Biochemist: The target is a phage head morphogenesis domain-containing protein from Streptomyces.

Target sequence: MAGEAQRFRRTQALLAAQMARQVLRVWRDLMNPAKVDGSWPAVRAVLMPIVQQAREQSAALARAAYMDARRAAGVPDGGFDPESPLQLAIDRLEASLDVTGPVEFKKAIAAGKNPQQAMDAAAVRMVGSTQFLALEGGRSVMNQSVAADEKATGWSRVTDSDPCAWCAMLASRGPVYKSAQTAGDPRQGGDRYHDHCACQAWPAFTLNEPFIGIAEKLYDDWLRETRGRGGKHAVNAFRRWWESEGRAAYQAPDRA

Starting minibinder: MLSFEEIKEILRRLVKKVYGKPPEDVSINDEGDNLFIIIDFKGNERKSNELADEFEKETGYLVLRAATIPDTPDSIVILLSVYIGR

Structure prediction before any mutation:
């Protein structure tokens, strides 16, 4: 069962990486850094469908993965059909591309970077923003489905082996279960994600769900590093540990 | 740009609006382009997205991340990551 969640996360990460290579190729090949304002509208027009298509693929994969998870939990197929999220608004995508592309390029030039350095700086920001927008498709499917499905009891945060402190903290808490106050609210099943995030939400169908992936070890680390603390003090203690030594310890070769 | 004290005051008011009562505490860690905001709240409500929406509407800052972490059976920690470099 934990393997399905990690396979879903990896599939979403691969989709995001494939889209990012397309975005980079278009940016590098079609944008003329000597004529930013003149070349940008055509570049943006090419980028728009690339991001929209990746978002649709992300959602389609998540709909299939949700039903696979439901089936694996012994829930019959009938009685629930995951919905696609609302389409990404054109003006929202245009604004994101404008800001992370030509605006970021111009800021880098003003900061003293040469045109190639400015192109590279914008590319990093643009890839992060477009990956977020694309993966929002699948993340919305998961969040909406957990909220709408009477058989779903909650969700877990699924990370890779190198999460940021934010995602490590969320994964360390294990499954989060729905309550009467949160049942049926499509936004209650998920938290907001960030640029360059590799994490996904995975549905739960019982009230005693096992931890997924590295989450159980992170839970033990949370207890150790936050011992005797609550609230913001626990958050700050875990975050400082993660950033100073915990993250590196999870990357160590002898950490199997 | 809003000062950190102005941001805290806005969040105290918005948490009261969204969750029905004020937070126990609001703290801000300055991360340069982003603020990492930690809100201690006595309750178990999960309304971090609604809070983020209200914060964006009032301040114009972009909330990149919003999440809820259980603390005790009767308390949570609300987390926001806010982009202020734009």
């Amino acid at each position: 069962m934990a393997g399905e969640a990690q396979r879903f996360r990896r599939t979403q990460a691969l989709l995001a990486a494939q889209m990012a290579r397309q975005v980079l190729r278009v940016w590098r090949d079609l944008m003329n850094p000597a004529k930013v304002d003149g070349s940008w509208p055509a570049v943006r027009a090419v980028l728009m469908p690339i991001v929209q298509q990746a978002r649709e693929q992300s959602a389609a994969l998540a709909r299939a993965a949700y039903m696979d998870a439901r089936r694996a939990a012994g829930v019959p197929d009938g009685g629930f059909d995951p919905e696609s999220p609302l389409q990404l608004a054109i003006d929202r995508l245009e604004a994101s591309l404008d800001v992370t592309g030509p605006v970021e390029f111009k800021k880098a030039i003003a900061a003293g970077k040469n045109p190639q350095q400015a192109m590279d700086a914008a590319a990093v920001r643009m890839v992060g923003s477009t990956q977020f927008l694309a993966l929002e498709g699948g993340r919305s499917v998961m969040n909406q489905s957990v909220a709408a499905d009477e058989k779903a009891t909650g969700w877990s945060r699924v990370t890779d082996s190198d999460p940021c402190a934010w995602c490590a903290m969320l994964a360390s808490r294990g499954p989060v279960y729905k309550s009467a106050q949160t049942a049926g609210d499509p936004r209650q099943g998920g938290d907001r994600y960030h640029d360059h995030c590799a994490c996904q939400a995975w549905p739960a169908f019982t009230l005693n769900e096992p931890f997924i992936g590295i989450a159980e070890k992170l839970y033990d680390d949370w207890l150790r590093e936050t011992r005797g603390r609550g609230g913001k003090h626990a958050v700050n203690a875990f975050r400082r540990w993660w950033e100073s030594e915990g993250r590196a310890a999870y990357q160590a070769p002898d950490r199997a | 740009m809003l000062s950190f004290e102005e941001i805290k005051e806005i969040l105290r008011r918005l948490v009261k609006k969204v969750y029905g009562k004020p937070p126990e505490d609001v703290s801000i860690n300055d991360e340069g382009d982003n603020l990492f905001i930690i809100i201690d709240f006595k309750g178990n409500e999960r309304k971090s997205n609604e809070l983020a929406d209200e914060f964006e509407k009032e301040t114009g800052y972009l909330v990149l991340r919003a999440a809820t972490i259980p603390d005790t059976p009767d308390s949570i920690v609300i987390l926001l990551s806010v982009y202020i470099g734009r």

All structures and outcomes here are computed, not measured. What happens with the binder edits Ile38→Lys, Glu56→Met and Val77→Ile?

Structural biologist: A large predicted loss, with no reliable binding arrangement. In the starting design, our baseline, strand residues Ile38 and Val77 meet target Val235, while helical Glu56 pairs with target Arg192. Adding charge at a hydrophobic contact and removing a salt bridge could both hurt.

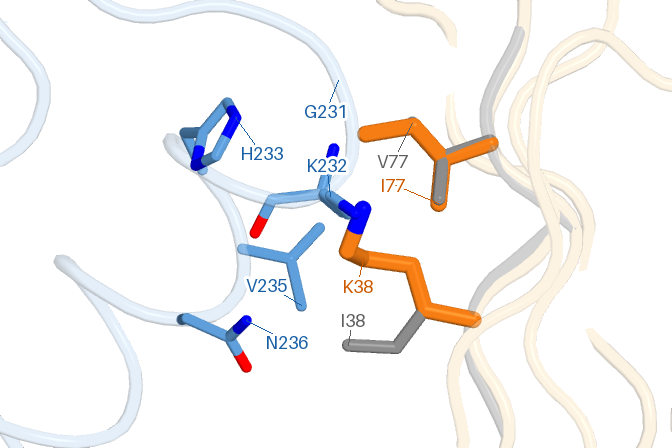
Val77→Ile and Ile38→Lys overlaid on the baseline pose near target Gly231, Lys232 and Val235, with old side chains gray, new ones orange and target residues blue. These views use one predicted model apiece and draw its polar contacts as dashes; the text follows the consensus of the predictions, so the two can differ.

Biochemist: What about Ile38→Trp with Arg65→Val?

Structural biologist: Predicted affinity falls sharply, and the binder's placement becomes uncertain. Tryptophan may crowd target Lys232 and Val235, while valine may not reach target Trp166 and His194, which strand residue Arg65 lies against.

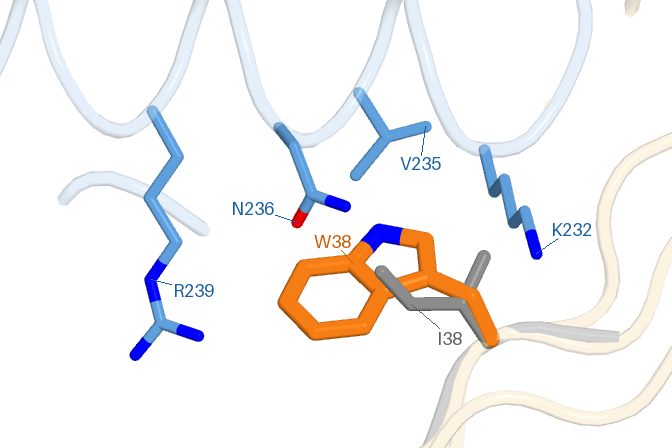
Ile38→Trp overlaid on the baseline pose near target Lys232 and Val235.

Biochemist: And Ala66→Val with Leu79→Phe?

Structural biologist: These strand edits are expected to reduce affinity greatly, and no convincing complex emerges. Ala66 shares a backbone hydrogen bond with target Arg192, and Leu79 contacts target Trp166 and Val235. Either spot may lack room.

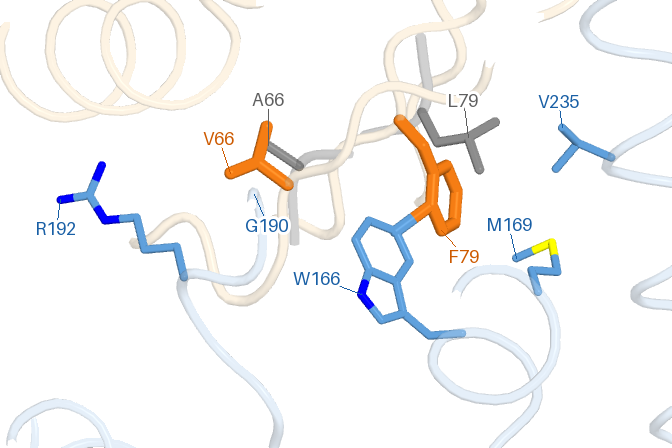
Leu79→Phe and Ala66→Val with target Trp166, Arg192 and Val235.

Biochemist: How do Ser48→Arg and Arg65→Ala fare?

Structural biologist: They bring a large predicted loss and leave the docking unresolved. Helical Ser48 only grazes target Asp191. Alanine at 65 presumably gives up the packing against target Trp166, though its effect isn't isolated.

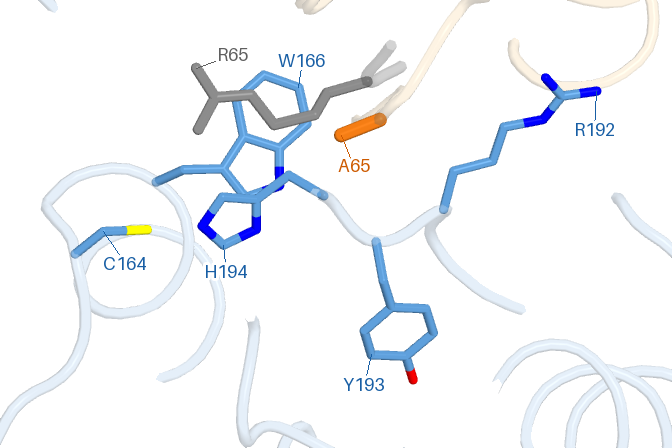
Arg65→Ala with target Trp166 and His194.

Biochemist: What do Phe36→Leu and Arg46→Lys do?

Structural biologist: Predicted affinity falls steeply, with no dependable pose. Strand residue Phe36 touches target Trp166, Val235 and Arg239, and loop residue Arg46 forms a salt bridge with target Asp191. Both edits preserve chemical class, so shape and reach probably matter.

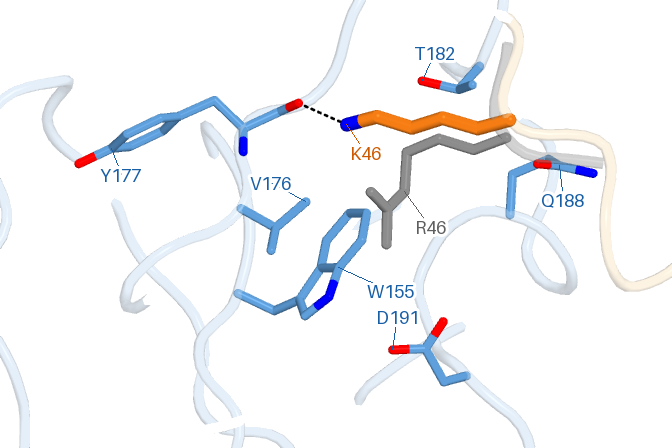
Arg46→Lys with target Trp155, Val176 and Asp191.

Biochemist: And Asn49→Tyr, Leu79→Phe and Arg86→Glu?

Structural biologist: A large predicted loss, without a trustworthy complex. Helical Asn49 hydrogen-bonds to target Arg192, whereas loop residue Arg86 has no consistent partner. A ring might disrupt that bond at 49, or crowd target Trp166 at 79.

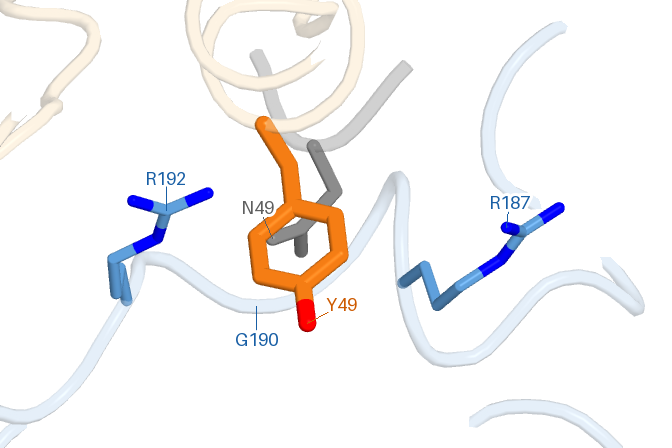
Asn49→Tyr with target Arg187, Gly190 and Arg192.

Biochemist: What about Ser27→Arg, Leu79→Trp and Leu80→Tyr?

Structural biologist: This variant is expected to reduce affinity severely, and its placement is unclear. Among these strand residues, Ser27 only brushes target Lys232, and Leu80 target Trp166. Every variant with an aromatic at 79 loses heavily, suggesting limited space, although other edits always accompany it.

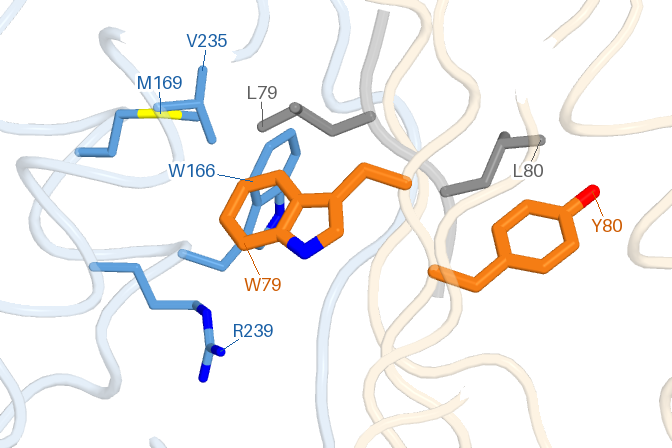
Leu79→Trp and Leu80→Tyr with target Trp166 and Val235.

Biochemist: How about Leu62→Lys with Ile69→Leu?

Structural biologist: A predicted gain, making this the baseline. On its strand, Leu69 keeps isoleucine's contacts with target Leu170 and Arg173 and adds Met169 and Trp222. Binder Pro70 now meets that arginine too. Loop residue Lys62 has no lasting contact, so a better hydrophobic fit from leucine's different branching seems the likelier explanation.

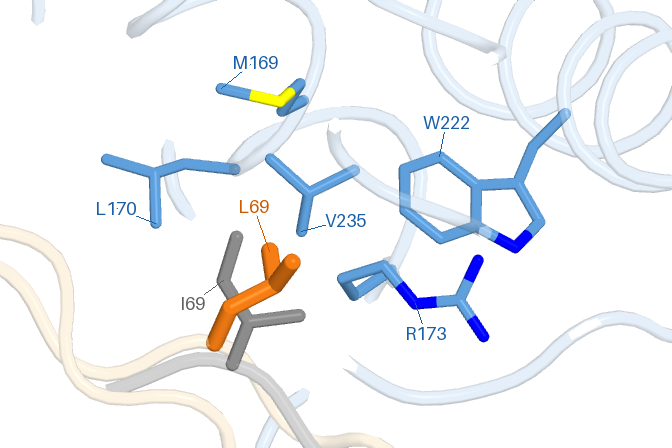
Ile69→Leu with target Met169, Leu170, Arg173 and Trp222.

Biochemist: What follows from Lys47→Arg and Val77→Lys?

Structural biologist: Predicted affinity falls far below the new baseline. Loop residue Arg47 gains a salt bridge to target Asp185 but approaches the target's like-charged Arg187. Lys77 brings charge beside target Val235, while binder Asp25 and Asp40 lose their bonds to target Lys232. These costs may outweigh new contacts elsewhere.

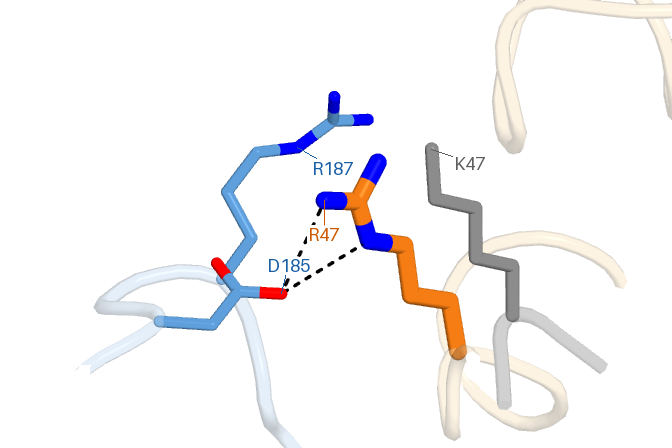
Lys47→Arg with target Asp185 and Arg187.

Biochemist: And Asn29→His, Ala52→Tyr and Arg65→Met?

Structural biologist: A predicted loss. Strand residue His29 retains the hydrogen bond to target Asn236, and Met65 still meets target Trp166 and His194. Helical Tyr52 rests against target Arg192, possibly displacing binder Asn49, whose bond to it disappears.

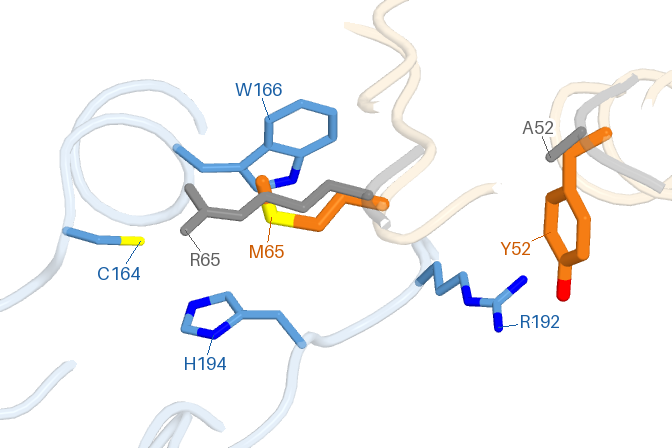
Arg65→Met and Ala52→Tyr with target Trp166, Arg192 and His194.

Biochemist: What about Asp40→Ser with Glu56→Asp?

Structural biologist: Predicted affinity is about unchanged, so the baseline stays. Asp56 preserves the salt bridge to target Arg192. Strand position 40 lets go of target Gly231 and Lys232, perhaps offset by new hydrogen bonds from binder Ser48 and Asn49.

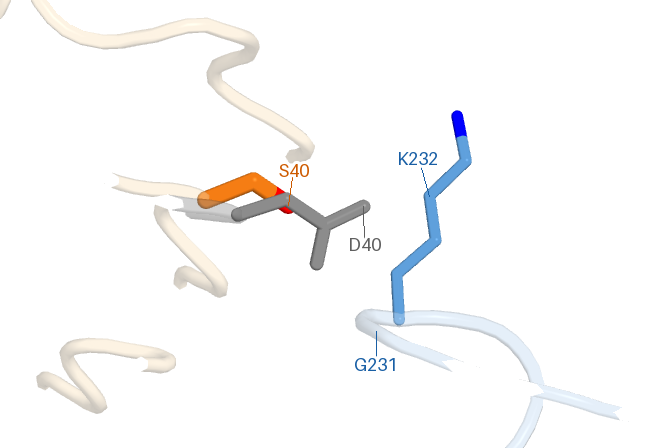
Asp40→Ser with target Gly231 and Lys232.

Biochemist: And Val63→Ile with Leu80→Met?

Structural biologist: No appreciable predicted change, and neither is kept. Loop position 63 loses its backbone hydrogen bond to target Arg192, while binder Tyr83 gains one to target Lys107, possibly compensating. Met80, like leucine, only skims target Trp166.

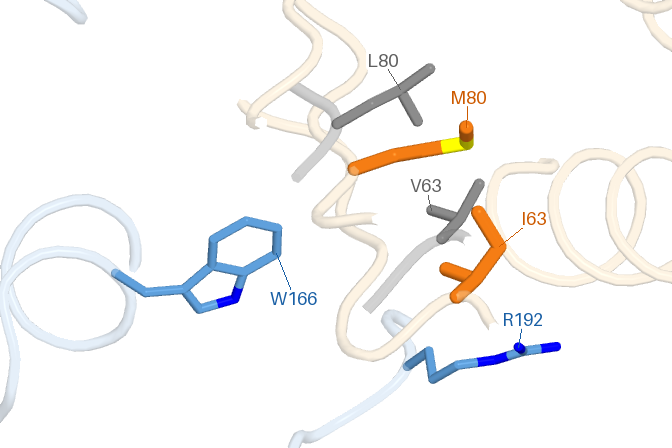
Val63→Ile and Leu80→Met with target Trp166 and Arg192.

Biochemist: How do Leu64→Ile and Ala66→Leu fare?

Structural biologist: They are expected to reduce affinity. Strand position 64 stays peripheral, and Leu66 keeps the backbone bond to target Arg192 while adding packing there. Binder Leu69 loses target Trp222, but the contacts offer no clear explanation.

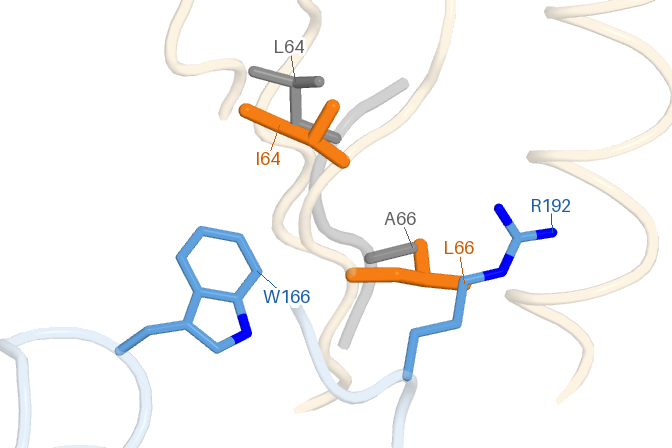
Ala66→Leu and Leu64→Ile with target Trp166 and Arg192.

Biochemist: What about Asn49→Gly, Leu69→Tyr and Leu79→Ile?

Structural biologist: A large predicted loss, with no credible pose to inspect. Glycine removes the side chain that meets target Arg192 and may loosen the helix. Tyrosine may overfill the patch around target Leu170, and isoleucine may fit differently against target Trp166.

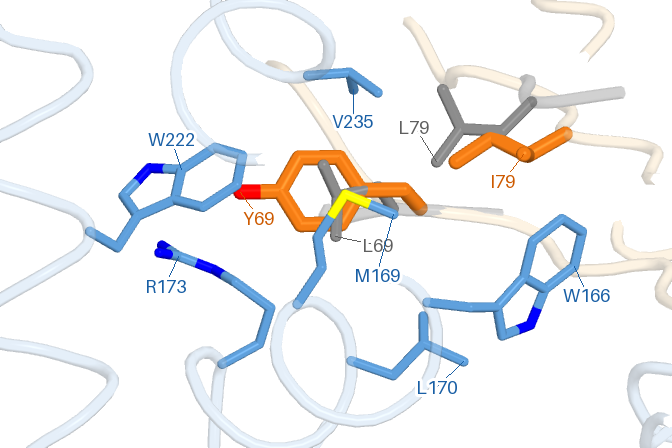
Leu69→Tyr and Leu79→Ile with target Trp166, Leu170 and Trp222.

Biochemist: And Asn34→Lys, Arg46→Tyr and Leu79→Pro?

Structural biologist: Predicted affinity rises, and all three enter the baseline. Tyr46 gives up target Trp155 and the Asp191 salt bridge, still lies against target Val176, Thr182 and Gln188, and shifts its backbone hydrogen bond from Gln188 to Gln181. Pro79 keeps target Trp166 but loses Val235, and strand residue Lys34 has no stable partner.

Elsewhere, binder Glu56 and Lys62 pick up target Tyr193, while binder Arg65, Ala66 and Ala67 shed some contacts. The interface may settle into a better fit, but no single edit can take the credit.

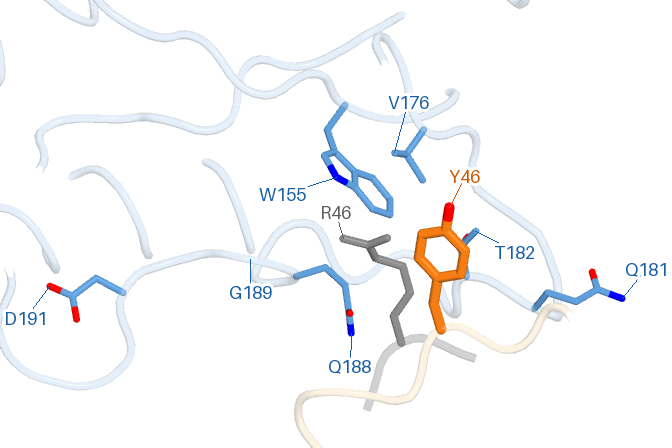
Arg46→Tyr with target Val176, Gln181, Thr182 and Gln188.

Biochemist: What do Glu31→Lys and Phe36→Gln do?

Structural biologist: Predicted affinity falls sharply, and the binding arrangement becomes uncertain. Loop residue Glu31 pairs with target Arg239, which lysine would probably repel. Glutamine also replaces the ring against target Trp166 and Val235 with a polar group.

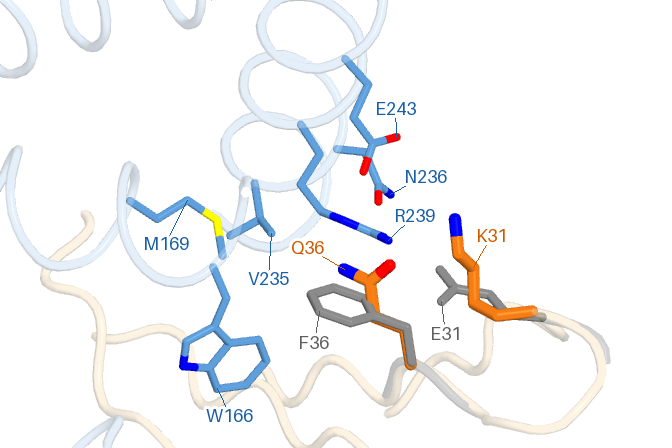
Phe36→Gln and Glu31→Lys overlaid on the baseline pose near target Trp166, Val235 and Arg239.

Biochemist: Which design comes out best?

Structural biologist: The one carrying Asn34→Lys, Arg46→Tyr, Leu62→Lys, Ile69→Leu and Leu79→Pro. It shows a large predicted gain over the start, with a confidently modelled interface.

Its sequence: MLSFEEIKEILRRLVKKVYGKPPEDVSINDEGDKLFIIIDFKGNEYKSNELADEFEKETGYKVLRAATLPDTPDSIVIPLSVYIGR

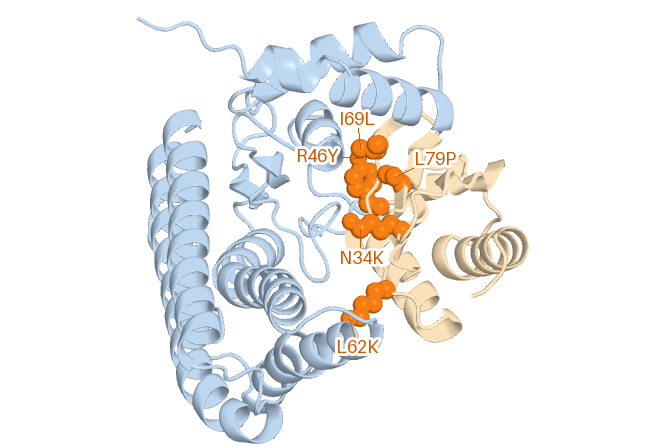
The final complex, with the target pale blue, the binder pale orange and side chains that differ from the start as orange spheres.

Biochemist: So what does this target want from a binder?

Structural biologist: The predictions favor a nonpolar face over target Trp166 and Val235, supplied by binder Phe36, Ile38, Ala67, Val77 and a compact residue at 79, with the long Arg65 alongside. They favor leucine at 69 near target Arg173 and tyrosine at 46 against target Val176, Thr182 and Gln188, although both arrive with other edits.

Around that face, they favor acidic partners for the target's basic residues: binder Asp25 for Lys232, Glu31 for Arg239, and Asp53 and Glu56 for Arg192, which also hydrogen-bonds to binder Asn49. The binder appears to tolerate conservative edits at 56, 63 and 80, and serine at 40.

They disfavor aromatics at binder positions 38, 69 and 79, lysine at 31, 38 or 77, short side chains at 65, larger ones at 66, and replacing Phe36 or Asn49. Each caution is inferred from combined edits, so it is firmer where several variants agree.